Target, the Holliday junction resolvasome RuvABC endonuclease subunit from Methylobacteriaceae: MALPKILALDLATRLGWACGSPDGEPTYGSKLLPSTGPEIGRFGDAYDEWLLDMITLENPALVVFEAPFVSGTGNANTARKLMGLCWQTELACYRRQIRCMEHGNTSVKKLFAGSGRAEKHEMIAAAQRHGWNPKDDHAADALGLWACAVHEKAPKYSRLKLGALGAVRAA

Starting design, a 75-residue minibinder: MSYEALGGLSAEEKRRLADEAFAAVGEERFARLYRNDPQFRGIYDVFARHRRRGSKDPEAYHMILYRLLRFLRSQ

Backbone model:
């Protein structure tokens, strides 16, 4: 019997997702949420529907998310949309009795790509070294988050090596 | 069958393959699975909603088709 699935979400207007049992191979991709301008309710409805479909299709036991970056100089509607993704994720999980956790951005980059300052191409390259083929950096970020969640919750099946720490030292 | 193997197909091709896969289940088996298997019911309900709306979302049909084919294979 396969281990319970972990769904990892890199929250943004183009969100990344990765999902799978720690002992298997993940599925992954990205989703562009609609441009709705000031219609915050329509934006939230689109995410809610997408998230519930993902939960239905994947049946995860754990959802891990990374909160989106919210610019200090951005407009209030954008900030509300992005922070709304976080609470909508928590609410959907609460209602379905699914464990939900937030994960820090810097530790994902450091553990997965070897640097807390990893750039887009470095996150994609890290995913490729694991045999994955993300189409964009959003999917790669979600794969990194998923790999970190496996490392923390099911360390026997971790794909992360202390090589990330060794790579830092080799400099 | 890998998730990535479906990535070269268009949304319409994925939708058509999902339509064909559901049709191939047959009426009696479909009714039994839909009534008794929450996973099968969930896959179909998600597909039916996208199908009814005329959705052209290739990522949605990709996941739907992948999970449907995996489900049917495990039966």
């Amino acid at each position: 019997m396969a281990l319970p699935k972990i769904l990892a979400l890199d929250l943004a207007t183009r969100l990344g997702w990765a999902c799978g049992s720690p002992d298997g191979e993940p599925t992954y991709g990205s989703k562009l949420l609609p441009s709705t301008g000031p219609e915050i309710g329509r934006f939230g409805d689109a995410y809610d529907e997408w998230l519930l479909d993902m939960i239905t299709l994947e049946n995860p036991a754990l959802v891990v998310f990374e909160a989106p970056f919210v610019s200090g100089t951005g407009n209030a509607n954008t900030a509300r949309k992005l922070m709304g993704l976080c609470w909508q994720t928590e609410l959907a999980c609460y209602r379905r009795q699914i464990r939900c956790m937030e994960h820090g951005n810097t530790s994902v980059k450091k553990l997965f790509a070897g640097s807390g300052r990893a750039e887009k191409h470095e996150m994609i390259a890290a995913a490729q070294r694991h045999g994955w083929n993300p189409k964009d950096d959003h999917a790669a970020d979600a794969l990194g988050l998923w790999a970190c969640a496996v490392h923390e919750k099911a360390p026997k099946y971790s794909r992360l090596k202390l090589g990330a720490l060794g790579a830092v030292r080799a400099a | 069958m890998s998730y990535e193997a479906l990535g070269g197909l268009s949304a319409e091709e994925k939708r058509r393959l999902a339509d064909e896969a559901f049709a191939a289940v047959g009426e009696e088996r479909f009714a039994r699975l839909y009534r008794n298997d929450p996973q099968f019911r969930g896959i179909y309900d998600v597909f039916a909603r996208h199908r009814r709306r005329g959705s052209k979302d290739p990522e949605a049909y990709h996941m739907i088709l992948y999970r449907l084919l995996r489900f049917l294979r495990s039966q």

The site on the target has an acidic helical face, where E49, D53 and E58 lie alongside T56 and L57, and a strand surface bearing W17 and T27 through K31. Target loops add K5, G131, W132, N133 and K135. All structures and binding outcomes described here come from computation, not experiment. Each trial changes the working design, meaning the best binder so far.

## Trial 1

The starting design takes R to A at position 49 and R to E at position 53. Both arginines, on binder helix 4, form salt bridges with target E49, and R49 also pairs with target D53. Under these changes, predicted binding is far worse. No reliable pose emerges, plausibly because two positive charges are removed and a negative one is added opposite an acidic surface.

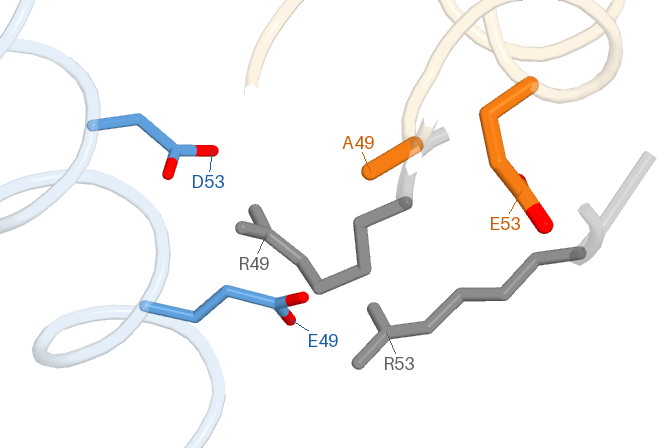
R to A at position 49 and R to E at position 53 near target E49 and D53, with old side chains gray, new ones orange and target residues blue. Only one of the repeated predictions is pictured each time, with dashes for its possible hydrogen bonds; some don't hold up in repeat predictions, and the text doesn't count them.

## Trial 2

The changes are R to K at position 49, which bridges target E49 and D53, and I to F at position 64, which grazes target L57 from helix 5. For this variant, the modelled interface binds worse. Lysine keeps both bridges and phenylalanine rests against L57, but binder M63 leaves target W17. Charge alone may not replace arginine, or the bulky ring may disturb nearby packing.

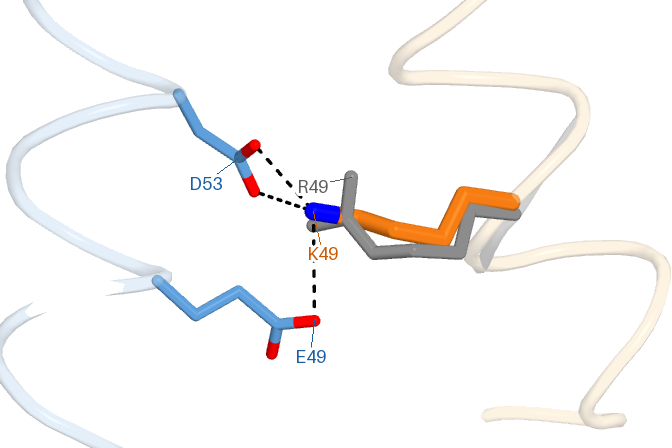
R to K at position 49, with target E49 and D53.

## Trial 3

Y to K at position 3 replaces a helix 1 ring lying against target W17 and T27, while E to A at position 59 trims a helix 5 residue brushing target S30 and K31. With these changes, the binder's predicted hold loosens greatly. The binder cannot be placed with confidence. A charged, flexible lysine is probably a poor substitute for a ring beside W17.

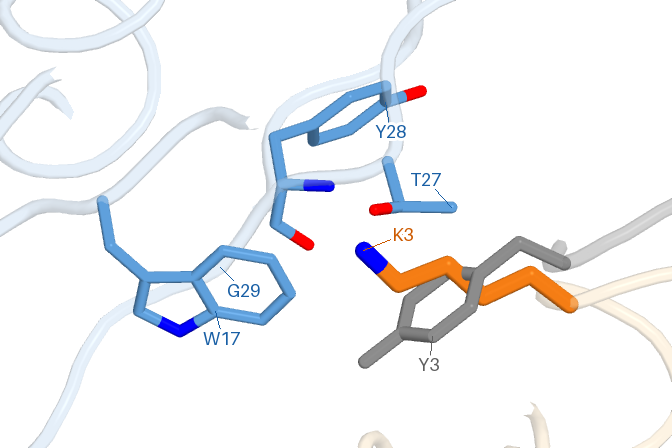
Y to K at position 3, overlaid on the earlier design's pose, with target W17, T27 and Y28.

## Trial 4

E to Y at position 4 accompanies R to E at position 49. Binder E4 touches and hydrogen bonds to target Y28, and R49 bridges target E49 and D53. Built from the working design, this variant is predicted to be the weaker binder. Tyrosine still touches Y28 and bonds to its backbone, but the new glutamate finds no stable partner, and binder M63 loses target W17. Charge repulsion at position 49 is a likely cause.

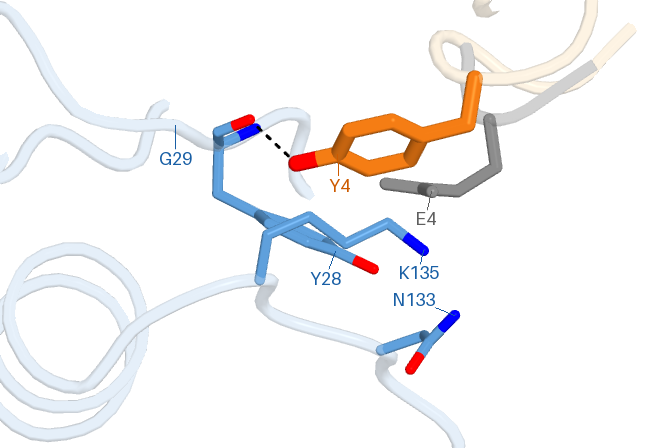
E to Y at position 4, with target Y28, N133 and K135.

## Trial 5

This trial makes E to D at position 4, the partner of target Y28, and R to K at position 67, which pairs with target E58 from helix 5, near the like-charged target K5. The variant shows essentially unchanged computed binding and is not kept. The shorter aspartate only skims target Y28 and N133. Lysine keeps both charged neighbors and adds contact with target L57, so a small loss and gain may cancel.

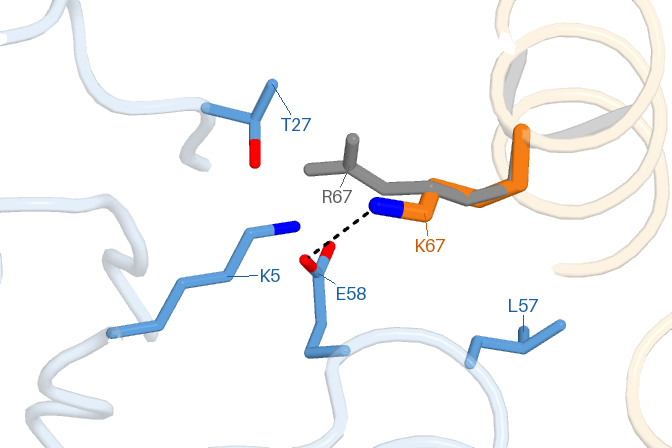
R to K at position 67, with target K5, L57 and E58.

## Trial 6

Y to F at position 3 comes with H to L at position 50, on helix 4. The tyrosine contacts target W17 and T27, and the histidine hydrogen bonds to target D53. The pair appears to have little effect on predicted binding, so the starting design stays. Phenylalanine holds only T27 and leucine makes no lasting contact. Compensation may come from binder E4 bonding to the target N133 backbone and binder I64 meeting target L57.

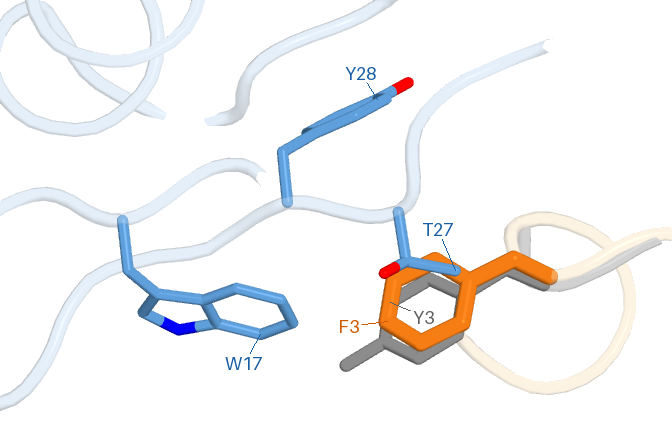
Y to F at position 3, with target W17, T27 and Y28.

## Trial 7

Y to F at position 3 is now paired with E to F at position 4. The tyrosine lies against target W17 and T27, and the glutamate bonds to target Y28. Under these changes, predicted binding is better, and the variant becomes the working design. Binder F3 keeps both contacts and F4 rests on Y28 without a hydrogen bond, while binder M63 loses target L57. Burying more nonpolar surface against the strands may help, though neither change is isolated.

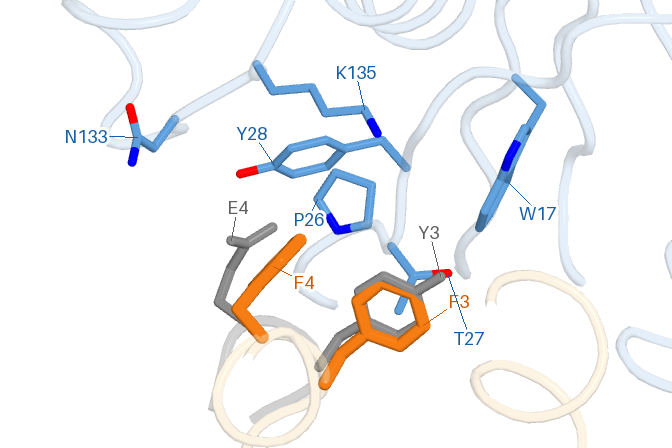
Y to F at position 3 and E to F at position 4, with target W17, T27 and Y28.

## Trial 8

F to W at position 3 and F to E at position 4 replace the rings covering target W17, T27 and Y28. For this variant, the modelled interface binds better, and both changes are carried forward. Binder W3 spans all three residues and hydrogen bonds to the Y28 backbone. Binder E4 recovers its bond to Y28, and M63 returns to target L57. Only W3 now differs from the start, so the net gain belongs to it, probably through its broader ring and NH donor.

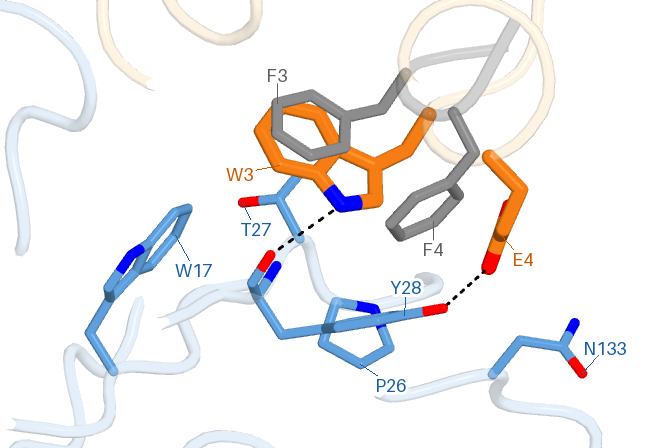
F to W at position 3 and F to E at position 4, with target W17, T27 and Y28.

## Trial 9

E to I at position 4 and H to R at position 50 replace the hydrogen bond partners of target Y28 and D53, respectively. With them, the predicted hold loosens sharply. Isoleucine merely brushes target Y28, G131 and N133, while arginine forms a salt bridge with D53 but sits near target K31. The lost bond to Y28 and the neighboring positive charges may outweigh that bridge.

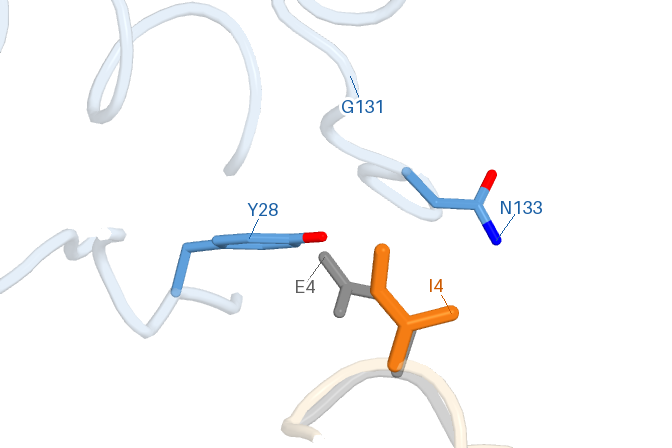
E to I at position 4, with target Y28, G131 and N133.

## Trial 10

The changes are E to R at position 4, which bonds to target Y28, and G to P at position 42, which grazes target T56 from helix 4. The variant is expected to bind more weakly than the working design. Arginine leaves Y28 for target N133 and the G131 backbone, and proline presses on T56. Binder G7 bonds to target K135, but binder K14 nears that same positive charge and I43 loses target L57. Proline may also strain the helix.

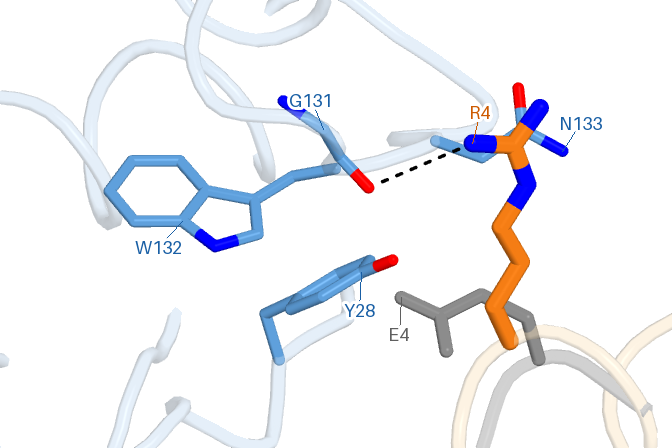
E to R at position 4, with target Y28, G131 and N133.

## Trial 11

R to P at position 49 replaces the partner of target E49 and D53, and E to A at position 59 replaces a light contact with target S30 and K31. The variant shows poorer predicted binding. Neither new residue engages the target steadily, and binder E4 no longer rests on target Y28. Lost salt bridges and a proline within a helix are both plausible costs.

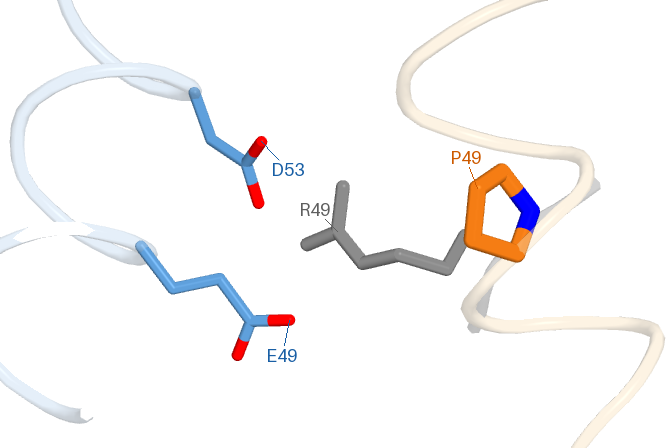
R to P at position 49, with target E49 and D53.

## Trial 12

W to I at position 3 is combined with V to N at position 46. The tryptophan covers target W17, T27 and Y28, and the valine, on helix 4, sits against target D53, T56 and L57. The pair appears to impair modelled binding severely. No dependable pose results, perhaps because nonpolar packing suffers on both the strands and the helical face.

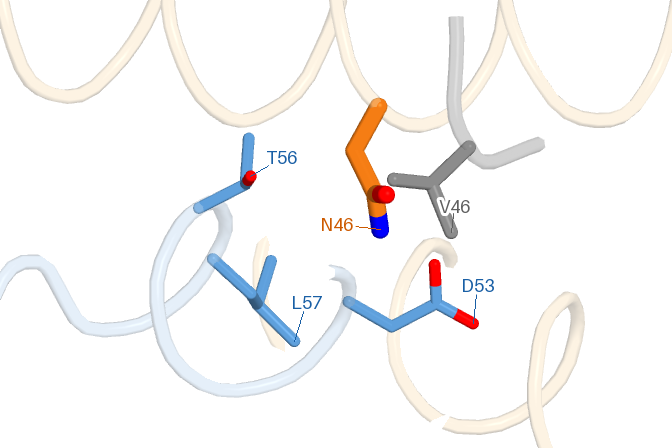
V to N at position 46, with target D53, T56 and L57.

## Trial 13

This trial makes R to M at position 49, which bridges target E49 and D53, and R to H at position 67, which bridges target E58 and touches L57. Under these changes, computed binding is far worse. Methionine has no consistent partner, while histidine hydrogen bonds to E58 and the L57 backbone. Binder W3 and E4 both lose contacts with target Y28. Neutral hydrogen bonds seem unable to make up for these losses and the missing salt bridges.

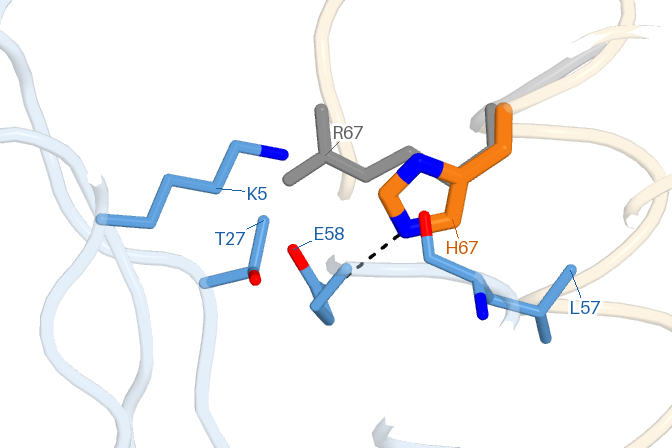
R to H at position 67, with target K5, L57 and E58.

## Trial 14

R to K at position 53 alters a salt bridge partner of target E49, and I to V at position 64 shortens a side chain now resting on target L57. For this variant, the interface is predicted to bind worse. Both contacts persist, and only the packing of binder R67 on L57 disappears. The contacts do not clearly explain the decline.

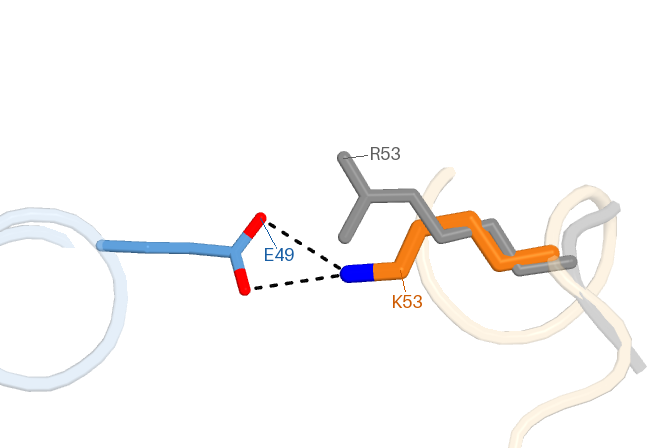
R to K at position 53, with target E49.

## Trial 15

V to R at position 46 accompanies R to Y at position 67. The valine nestles against target D53, T56 and L57, and the arginine pairs with target E58. With these changes, the modelled hold loosens greatly. Binder R46 bridges target E49 and D53, and Y67 hydrogen bonds to E58. The pose shifts, adding further salt bridges but costing binder W3 and E4 their hydrogen bonds to target Y28. The added charge pairs probably cannot offset a poorer fit on the strands.

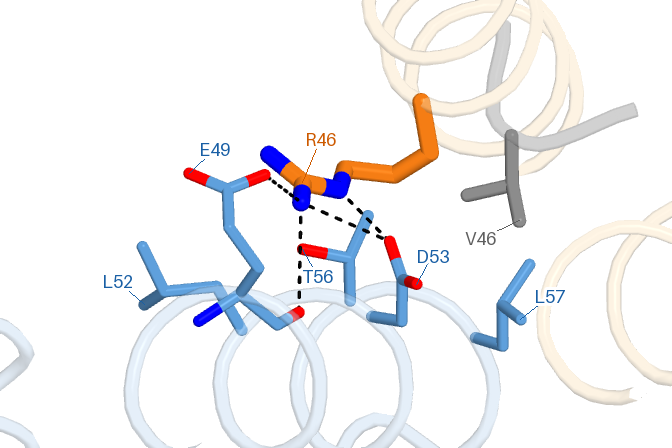
V to R at position 46, with target E49, L52, D53 and T56.

## Trial 16

The changes are R to P at position 53, which bridges target E49, and Y to A at position 66, which leans on target T27 from helix 5. Compared with the working design, this variant is predicted to be a much weaker binder. Both positions lose steady contact. Binder R67 gains a hydrogen bond to T27 but leaves target L57, and binder M63 leaves target E58. Losing a salt bridge and a ring together likely explains the drop.

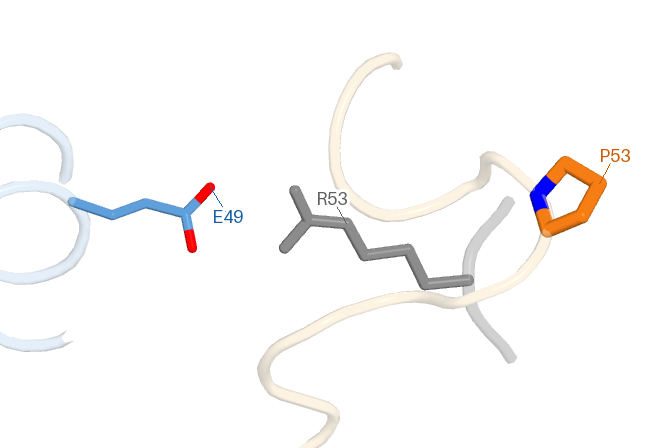
R to P at position 53, with target E49.

## Trial 17

Helix 5 receives H to Q at position 62 and M to T at position 63. The histidine has no stable target contact, whereas the methionine touches target W17, L57 and E58. The variant shows better predicted binding and becomes the working design. Glutamine remains unengaged and threonine keeps only L57. Binder E59 now touches and hydrogen bonds to W17, and the binder G7 backbone bonds to target K135. A smaller residue at position 63 may let E59 approach, although the two changes are not tested separately.

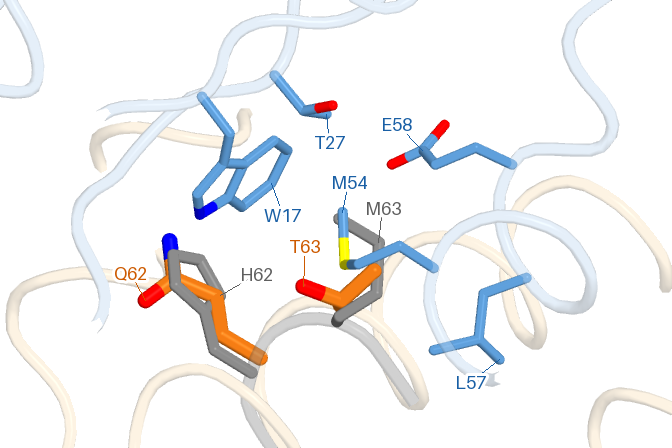
M to T at position 63 and H to Q at position 62, with target W17, L57 and E58.

## The resulting design

The best design overall comes from trial 17: MSWEALGGLSAEEKRRLADEAFAAVGEERFARLYRNDPQFRGIYDVFARHRRRGSKDPEAYQTILYRLLRFLRSQ

It carries Y to W at position 3, H to Q at position 62 and M to T at position 63. Its interface is modelled with confidence, and its predicted binding is far better than that of the starting design.

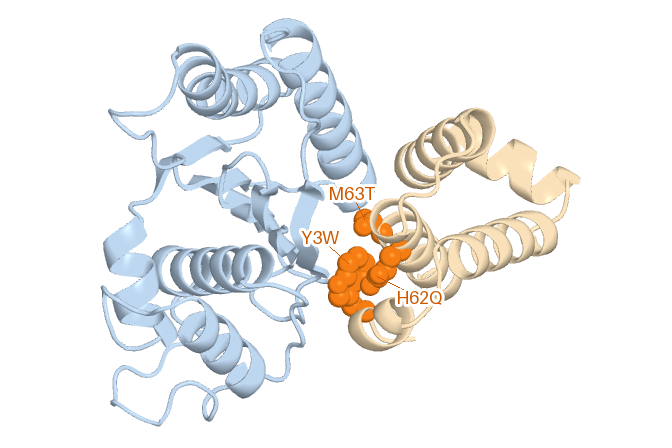
The whole final complex, with the target pale blue, the binder pale orange and side chains that differ from the start as orange spheres.

The predictions favor a binder that holds the target's strands and acidic helical face together. On the strands, they favor an aromatic residue at binder position 3, preferably tryptophan, over target W17, T27 and Y28. Position 4 does well in contact with Y28, as glutamate or phenylalanine, and binder Y66 covers T27. Threonine at position 63, tested only with glutamine at 62, is favored in an arrangement where binder E59 reaches W17.

On the helical face, the predictions favor arginines at binder positions 49 and 53 opposite target E49 and D53, and arginine or lysine at position 67 opposite target E58. Aliphatic side chains at binder positions 43, 46 and 64 surround target L57. Because changes come in pairs, the cautions are inferences: avoid replacing either helix 4 arginine, even with lysine, removing the rings at positions 3 and 66, putting a polar or long side chain at position 46, or introducing proline into helix 4. Extra salt bridges are not favored when they come with lost contact at target Y28.